# Editing a minibinder against AvrStb6, round by round

The target was AvrStb6 from Zymoseptoria tritici, with this sequence: MHAFKLCAVFSMMAATAFAHKCKPNPPASGYCYYSPTDMRACHHYHECKTPNGACGYNNKGEMVCS

The starting design was an 85-residue minibinder: GYEGATSIDDLIKAAEELIKLFNELEAKKGSLSQEENIAKNQTEADLYYLKKFKEAGISLSPQEAKSIGLRFAKYYKIIKKAQNQ

Predicted structure:
């Protein structure tokens, strides 16, 4: 990987701030963490399927996990 | 609750009250703002989560209970703000 591409990737990760990640939590839907202390339940139609799956609100305001 | 501790039953009751208030607000306004929709839908997701834990006999961690309680307090403020407009 070229040093420029690594710098761009690190800059994008630092600048995006939308990389919220979810954790499965059976029997419930899992949760999307905004911080270590701000854990938001996934909507039950959009459960967290994989550890560290991307998550965020859709246009309806539902917490979509993946 | 014990000495200000928020039980899972108290949180379920609060979630149901919040959803009722958001539904009443929606009926009055015709629609909810994006912020209000997020708050209502997140409250519904939290309610589902709480009911699943209660059904399974799983205790909330203090961190989970605090996170949910603080969020519900914020959502009551959203309701109060909208009612004053």
């Amino acid at each position: 990987m070229h040093a420029f591409k690594l710098c761009a990737v690190f800059s994008m990760m630092a600048a995006t701030a939308f990389a919220h990640k979810c954790k499965p939590n059976p029997p419930a839907s899992g949760y999307c963490y905004y911080s270590p202390t701000d854990m938001r339940a996934c909507h039950h139609y959009h459960e967290c399927k994989t550890p560290n799956g991307a998550c965020g609100y859709n246009n309806k305001g539902e917490m979509v996990c993946s | 609750g014990y000495e200000g501790a928020t039980s899972i039953d108290d949180l379920i009751k609060a979630a149901e009250e919040l959803i009722k208030l958001f539904n009443e607000l929606e009926a009055k306004k015709g629609s909810l703002s994006q912020e209000e929709n997020i708050a209502k839908n997140q409250t519904e997701a939290d309610l589902y989560y709480l009911k699943k834990f209660k059904e399974a006999g799983i205790s909330l961690s203090p961190q989970e209970a605090k996170s949910i309680g603080l969020r519900f307090a914020k959502y009551y403020k959203i309701i109060k703000k909208a009612q004053n407009q």

The site on the target combined strands and loops. One stretch of strand ran from Asp38 to Ala41, with Tyr31 and the Asn25 to Ala28 loop to one side and the Tyr57 to Glu62 segment to the other. The binder laid helix 2 across this surface, while helix 3 met the target around Asp38 and Met39.

All structures and binding outcomes here were computed predictions, not measurements. In each round, a script applied a pair of edits to the best design so far, which I'll call the baseline.

## Round 1: Q42V and F53T

In the modelling, Q42V with F53T appeared to compromise binding severely. The binder's Gln42, on helix 2, had rested against target Arg40 and Tyr57 while hydrogen bonding to Tyr57 and the Ala41 backbone. Further along, binder Phe53 had covered target Asn25 and Ala28.

The variant could not be placed reliably, so there were no new contacts to inspect. Valine has no side-chain hydrogen bonding groups and threonine offers much less surface than phenylalanine, so either edit could have hurt. The starting design remained the baseline.

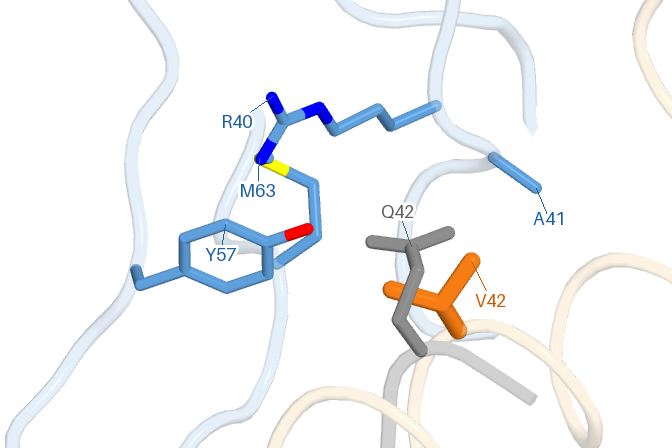
Binder edit Q42V, with the old side chain in gray, the new one in orange, and target Arg40, Ala41, Tyr57 and Met63 in blue. Dashes in these pictures mark polar contacts in a single prediction; a bond that most other predictions lack is treated as absent in the text.

## Round 2: Q42M and R71W

Carrying Q42M and R71W, the modelled complex appeared far less stable than the baseline, and no convincing binding mode emerged. On helix 3, binder Arg71 had formed a salt bridge with target Asp38, hydrogen bonded to the Met39 backbone and leaned on Arg40 despite their shared positive charge. Tryptophan cannot supply that salt bridge, and methionine has roughly glutamine's reach without its amide. Losing polar contacts on both helices was a plausible cause, and neither edit was kept.

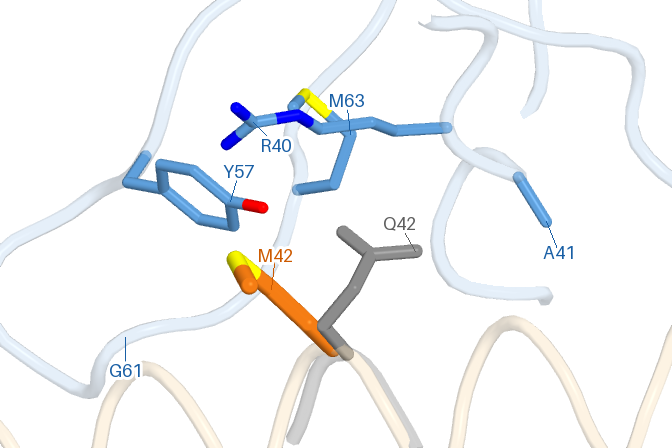
Binder edit Q42M, laid onto the earlier design's pose near target Arg40, Ala41 and Tyr57.

## Round 3: N37R and A45S

If N37R and A45S went ahead, the prediction was that the baseline would be outperformed. Binder Asn37, on helix 2, had only grazed target Lys60 and Gly61, whereas the longer arginine settled against Lys60. Both are positively charged, but their long carbon stems can touch while the charged tips point apart.

Binder Ser45 sat against target Ala41, just as alanine had. The visible gain was therefore at position 37, though the pairing left the credit undivided. Both edits entered the baseline.

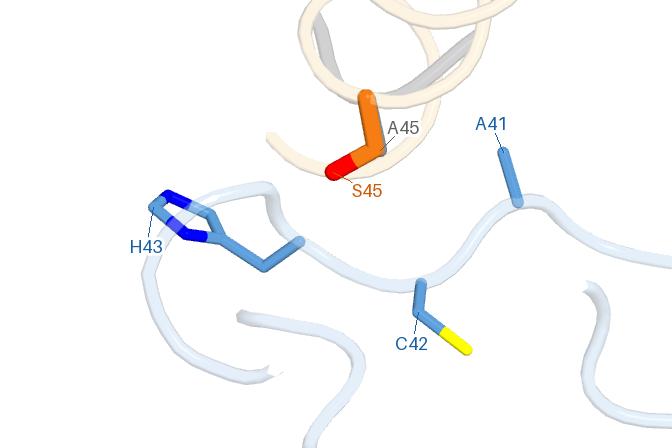
Binder edit A45S beside target Ala41, Cys42 and His43.

## Round 4: I38Y and R71S

Swapped into the baseline, I38Y and R71S greatly impaired predicted binding. On helix 2, binder Tyr38 kept isoleucine's contact with target Tyr57, reached Gly61 and hydrogen bonded to the Asn58 backbone. Nearby, binder Arg37 exchanged its packing for hydrogen bonds to the backbone of target Asn59 and Lys60, and binder Asn41 lost touch with target Glu62.

Binder Ser71, meanwhile, held none of arginine's contacts with target Asp38, Met39 and Arg40. My reading is that this loss outweighed the new hydrogen bonds. The pair was dropped.

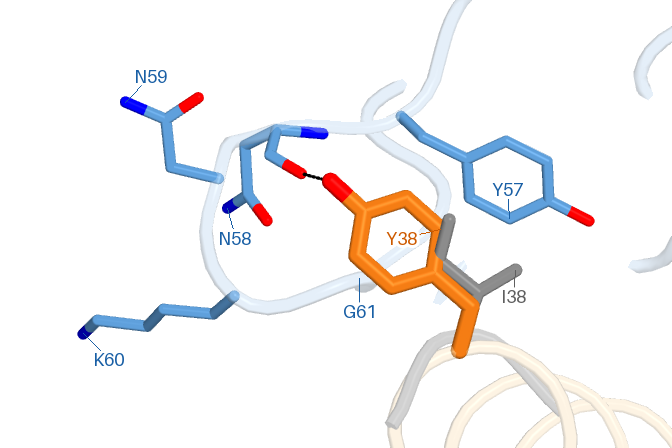
Binder edit I38Y with the target segment from Tyr57 to Gly61.

## Round 5: Q42V and S45Y

The Q42V and S45Y edits sharply reduced predicted affinity, leaving no trustworthy pose. Valine again removed the amide that had bonded to target Ala41 and Tyr57. Binder position 45 had already reached target Ala41 with just alanine or serine, so a tyrosine ring may have been too large for the space. Since Q42V came along, crowding remained only a possibility. The baseline stood.

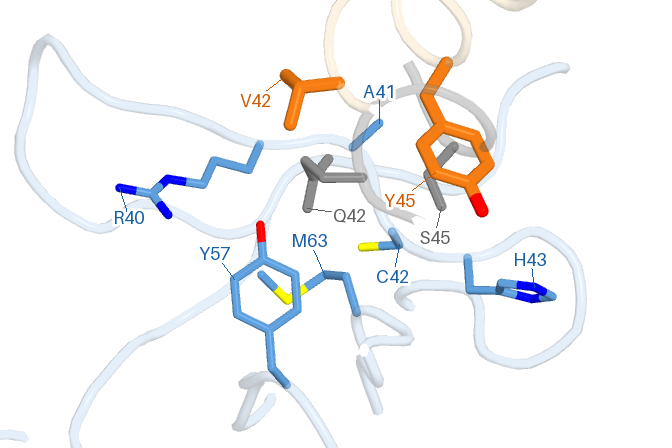
Binder edits S45Y and Q42V among target Arg40, Ala41, Cys42, His43 and Tyr57.

## Round 6: Y48F and K52N

For Y48F with K52N, the model expected binding to fall. Both positions lay on helix 2. Binder Phe48 still rested on target His44, as tyrosine had, but Asn52 made no lasting contact where lysine had reached target Ala28. The shorter side chain at 52 was thus the likelier cause, although the missing hydroxyl at 48 could not be ruled out. Neither edit was carried forward.

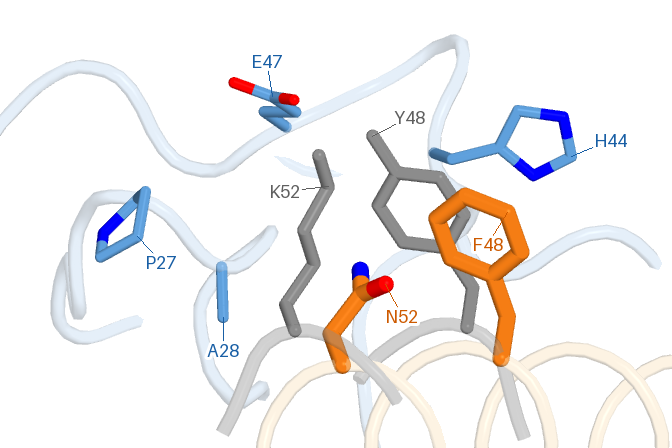
Binder edits Y48F and K52N with target Pro27, Ala28, His44 and Glu47.

## Round 7: E64F and R71D

According to the calculation, E64F with R71D appeared to weaken binding badly. In the baseline, binder Glu64 on helix 3 had both touched and hydrogen bonded to target Tyr31. Phenylalanine could not keep that bond, while aspartate at 71 put a negative charge where arginine had paired with the target's negative Asp38. Repulsion was a reasonable suspicion, but the variant's placement was too uncertain to check it. Both edits were discarded.

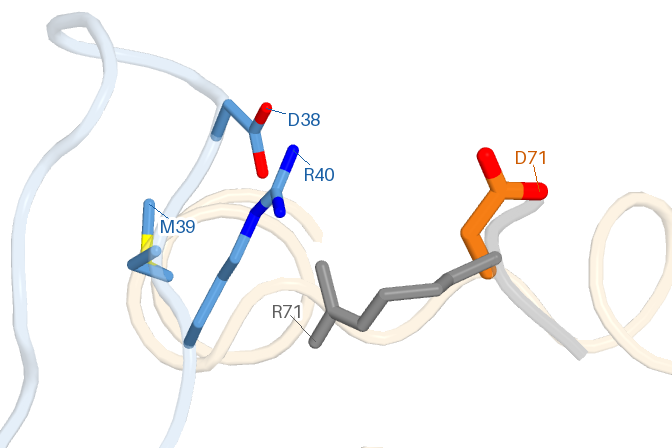
Binder edit R71D, overlaid on the earlier design's pose beside target Asp38, Met39 and Arg40.

## Round 8: Y48F and S67D

With Y48F and S67D, the predicted complex looked much less stable than the baseline and had no well-defined arrangement. Binder Ser67, on helix 3, had hydrogen bonded to the backbone of target Met39. Aspartate lacks serine's donor hydroxyl and would bring negative charge near target Asp38. Because Phe48 had preserved the contact with target His44 in round 6, I suspected S67D more. The baseline was unchanged.

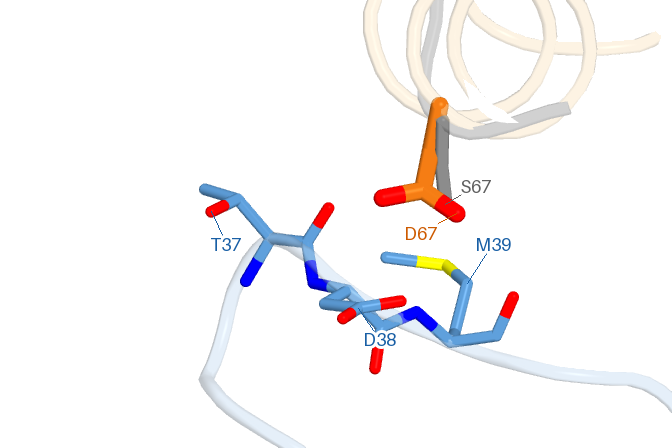
Binder edit S67D, laid onto the earlier design's pose next to target Thr37, Asp38 and Met39.

## Round 9: R37Q and S67I

If R37Q and S67I were adopted, the baseline was expected to be the better binder by a wide margin. Glutamine shortened the side chain that had lain along target Lys60. Isoleucine replaced the hydroxyl bonded to the target's Met39 backbone with branched, nonpolar bulk, probably a poor match for a polar backbone group. The model could not dock this variant with confidence, and it was set aside.

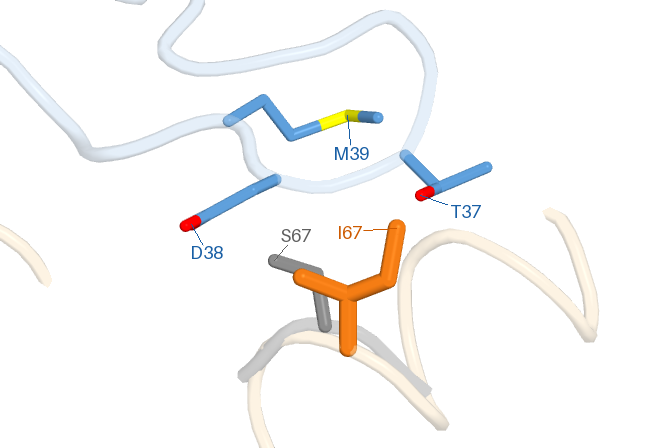
Binder edit S67I, superimposed on the earlier design's pose with target Thr37, Asp38 and Met39.

## Round 10: Y49F and R71T

Introduced into the baseline, Y49F and R71T heavily impaired computed binding. Binder Tyr49, on helix 2, had nestled among target Asn25, Ala28, Gly30, Tyr31 and Ala41, with a hydrogen bond to Asn25. Phenylalanine kept the ring without the hydroxyl, while threonine at 71 had neither the charge nor the length to pair with target Asp38.

No reliable pose came back. Losing Arg71 might have been enough by itself, so the result said little about the hydroxyl. Neither edit stayed.

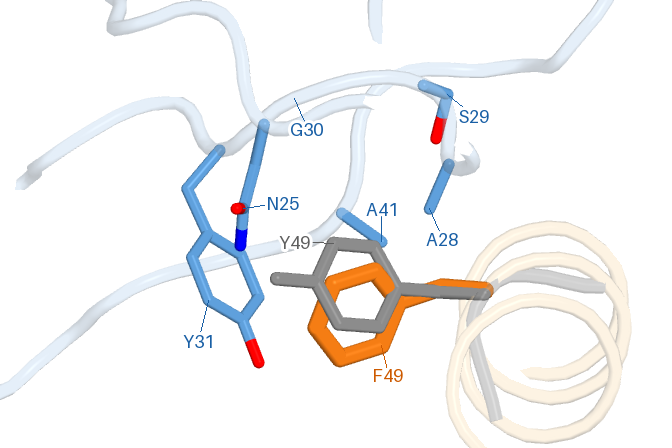
Binder edit Y49F, laid onto the earlier design's pose among target Asn25, Ala28, Gly30, Tyr31 and Ala41.

## Round 11: Q42M and Y48E

The Q42M and Y48E edits cut modelled affinity steeply, and the binding geometry became uncertain. Methionine again could not reproduce glutamine's hydrogen bonds to target Ala41 and Tyr57, and glutamate replaced the ring against target His44 with a charged group. The outcome fitted a need for the amide at binder position 42 without isolating it. The baseline held.

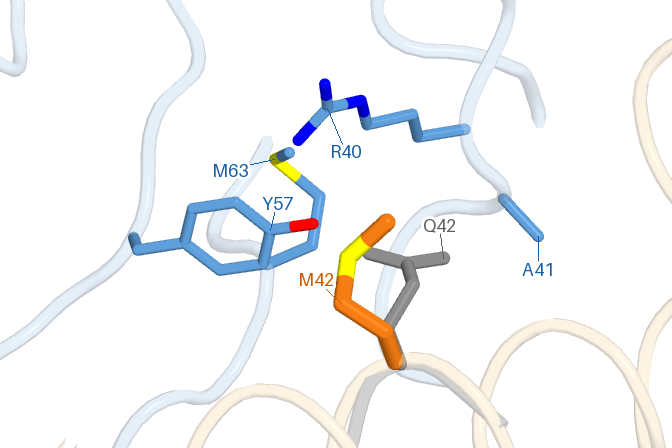
Binder edit Q42M, overlaid on the earlier design's pose with target Arg40, Ala41, Tyr57 and Met63.

## Round 12: R37E and K52V

For R37E with K52V, the model expected binding to drop a long way, and it found no dependable pose. Glutamate facing target Lys60 might look attractive on charge alone, but binder Arg37 had been making a packing contact there. Valine, for its part, may have been too short to reach target Ala28 as Lys52 had. Both edits removed a long, positive side chain, so reach and charge could not be separated. Both were rejected.

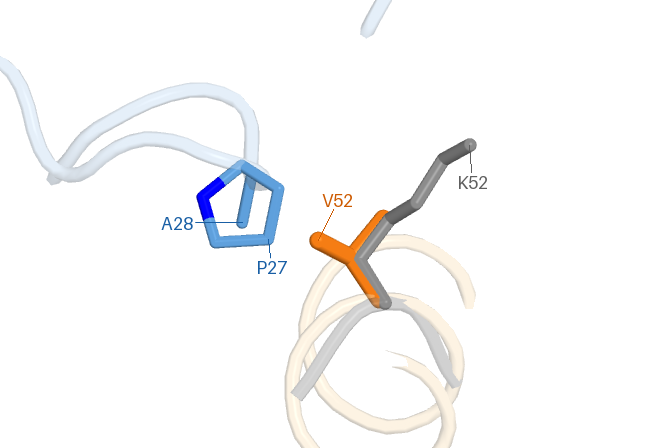
Binder edit K52V, placed on the earlier design's pose beside target Pro27 and Ala28.

## Round 13: R37S and Q63F

By the model's account, R37S with Q63F appeared to compromise binding greatly. Binder Ser37 merely brushed target Lys60 and Gly61, giving up arginine's packing. On helix 3, binder Gln63 had hardly reached target Met39, and phenylalanine only skimmed Thr37 and Met39, so its ring probably gained little burial. These modest contact changes did not fully explain so large a drop. The pair was not kept.

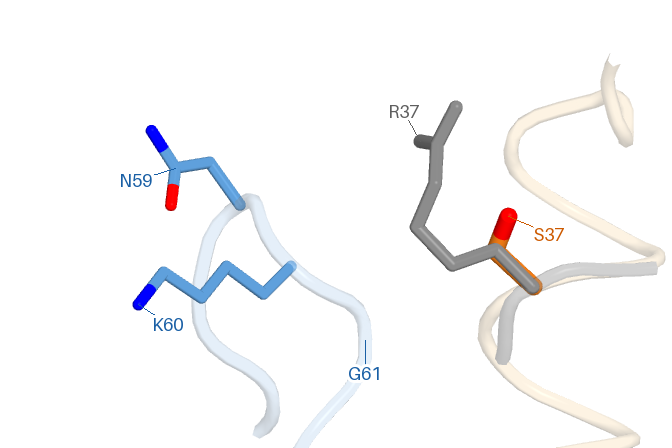
Binder edit R37S near target Asn59, Lys60 and Gly61.

## Round 14: Q42R and E64N

Carrying Q42R and E64N, the computed complex appeared far less stable than the baseline. Arginine at binder position 42 would bring extra length and positive charge to a spot bordered by target Arg40. Asparagine at 64, shorter than glutamate and uncharged, may have lost the hydrogen bond to target Tyr31. With no credible pose, both explanations remained inferences, and the baseline stayed as it was.

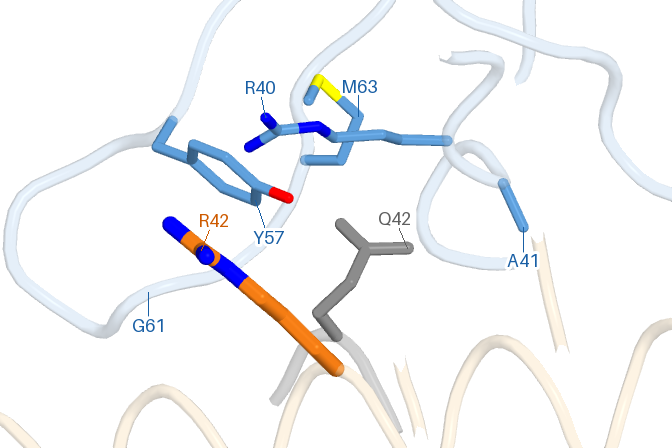
Binder edit Q42R with target Arg40, Ala41, Tyr57, Gly61 and Met63.

## Round 15: Y48T and Y49V

If Y48T and Y49V went ahead, the baseline was predicted to be outperformed by a large margin. Binder Thr48 gave up the contact with target His44 and found no steady replacement. Binder Val49 lost tyrosine's contacts with target Asn25 and Gly30, including the hydrogen bond, but still fitted against Ala28, Tyr31 and Ala41.

The gains turned up elsewhere on helix 2, where binder Ile38 now touched target Gly61 and binder Lys52 reached target Pro27. Removing the bulky rings may have let the helix seat more closely along its length, though neither edit could be credited alone. Both joined the baseline.

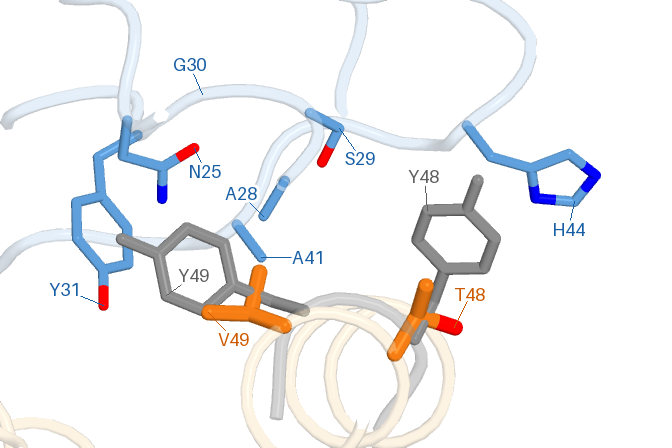
Binder edits Y49V and Y48T with target Asn25, Ala28, Tyr31, Ala41 and His44.

## Round 16: I38N and F53L

Swapped into this baseline, I38N and F53L strongly impaired predicted binding and left the binder's position unresolved. Binder Ile38 had lain against target Tyr57 and Gly61, and binder Phe53 against target Asn25, Pro27 and Ala28. Asparagine made the first position polar, and leucine replaced the broad ring at the second with a smaller group. Packing was probably weakened on both sides of the site. Neither edit was retained.

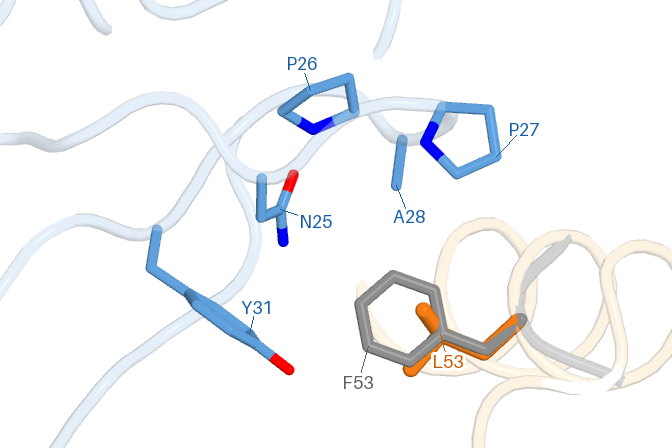
Binder edit F53L, laid onto the earlier design's pose by target Asn25, Pro26, Pro27, Ala28 and Tyr31.

## Round 17: Q34W and R71K

The Q34W and R71K edits greatly reduced expected affinity, with no clear pose to examine. Binder Gln34, on helix 2, had hydrogen bonded to the backbone of target Asn59, a contact that bulky tryptophan might not reproduce. Lysine at 71 kept the positive charge but lacked arginine's flat guanidinium group, which may be needed to engage target Asp38 and the Met39 backbone together. Either edit could have been responsible, and both were dropped.

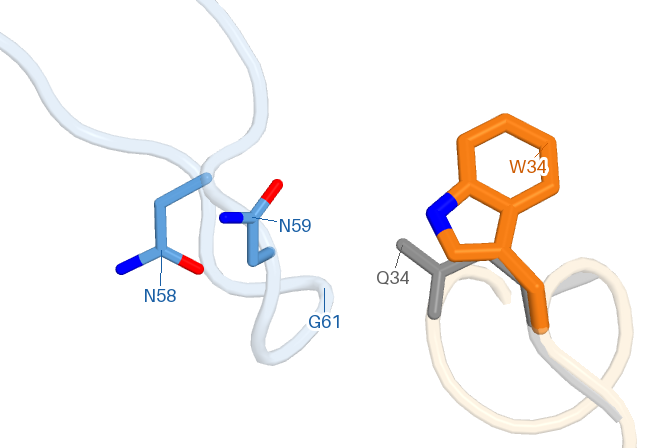
Binder edit Q34W, overlaid on the earlier design's pose near target Asn58, Asn59 and Gly61.

## The final design: N37R, A45S, Y48T and Y49V

The best design overall came from round 15 and included the edits from round 3. It had a confidently modelled interface and was predicted to bind far better than the start.

Its sequence was: GYEGATSIDDLIKAAEELIKLFNELEAKKGSLSQEERIAKNQTESDLTVLKKFKEAGISLSPQEAKSIGLRFAKYYKIIKKAQNQ

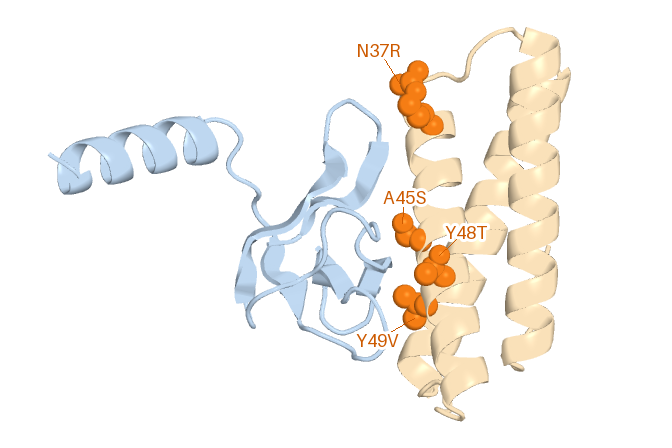
The whole final complex, with the target in pale blue, the binder in pale orange and the side chains that differ from the start as orange spheres.

## What AvrStb6 wanted from a binder

The predictions favored specific polar contacts along the target's Asp38 to Ala41 strand. Binder Arg71 paired with target Asp38 and, like binder Ser67, bonded to the Met39 backbone. Binder Gln42 and Asp46 bonded to the backbone of target Ala41, with Gln42 also engaging target Tyr57. Every variant that replaced Gln42, Ser67 or Arg71 fared far worse, although each carried a second edit. Binder Gln34, Asn41 and Glu64 added hydrogen bonds on the flanks.

Around these, the model preferred close packing along helix 2. On one side, a long Arg37 and a nonpolar Ile38 met target Lys60 and Tyr57. On the other, a long Lys52 and an aromatic Phe53 covered target Pro27 and Ala28, with binder Ala56 and Ile58 also against the proline. Between them, the favored binder had compact side chains in Ser45, Thr48 and Val49.

The predictions argued against hydrophobic replacements for the polar anchors, acidic residues facing target Asp38, shorter side chains at binder positions 37 and 52, and possibly bulky rings in the middle of helix 2. They also cautioned against judging an edit by its own contacts, since the favored design gave up contacts at positions 48 and 49 and gained them elsewhere along the helix.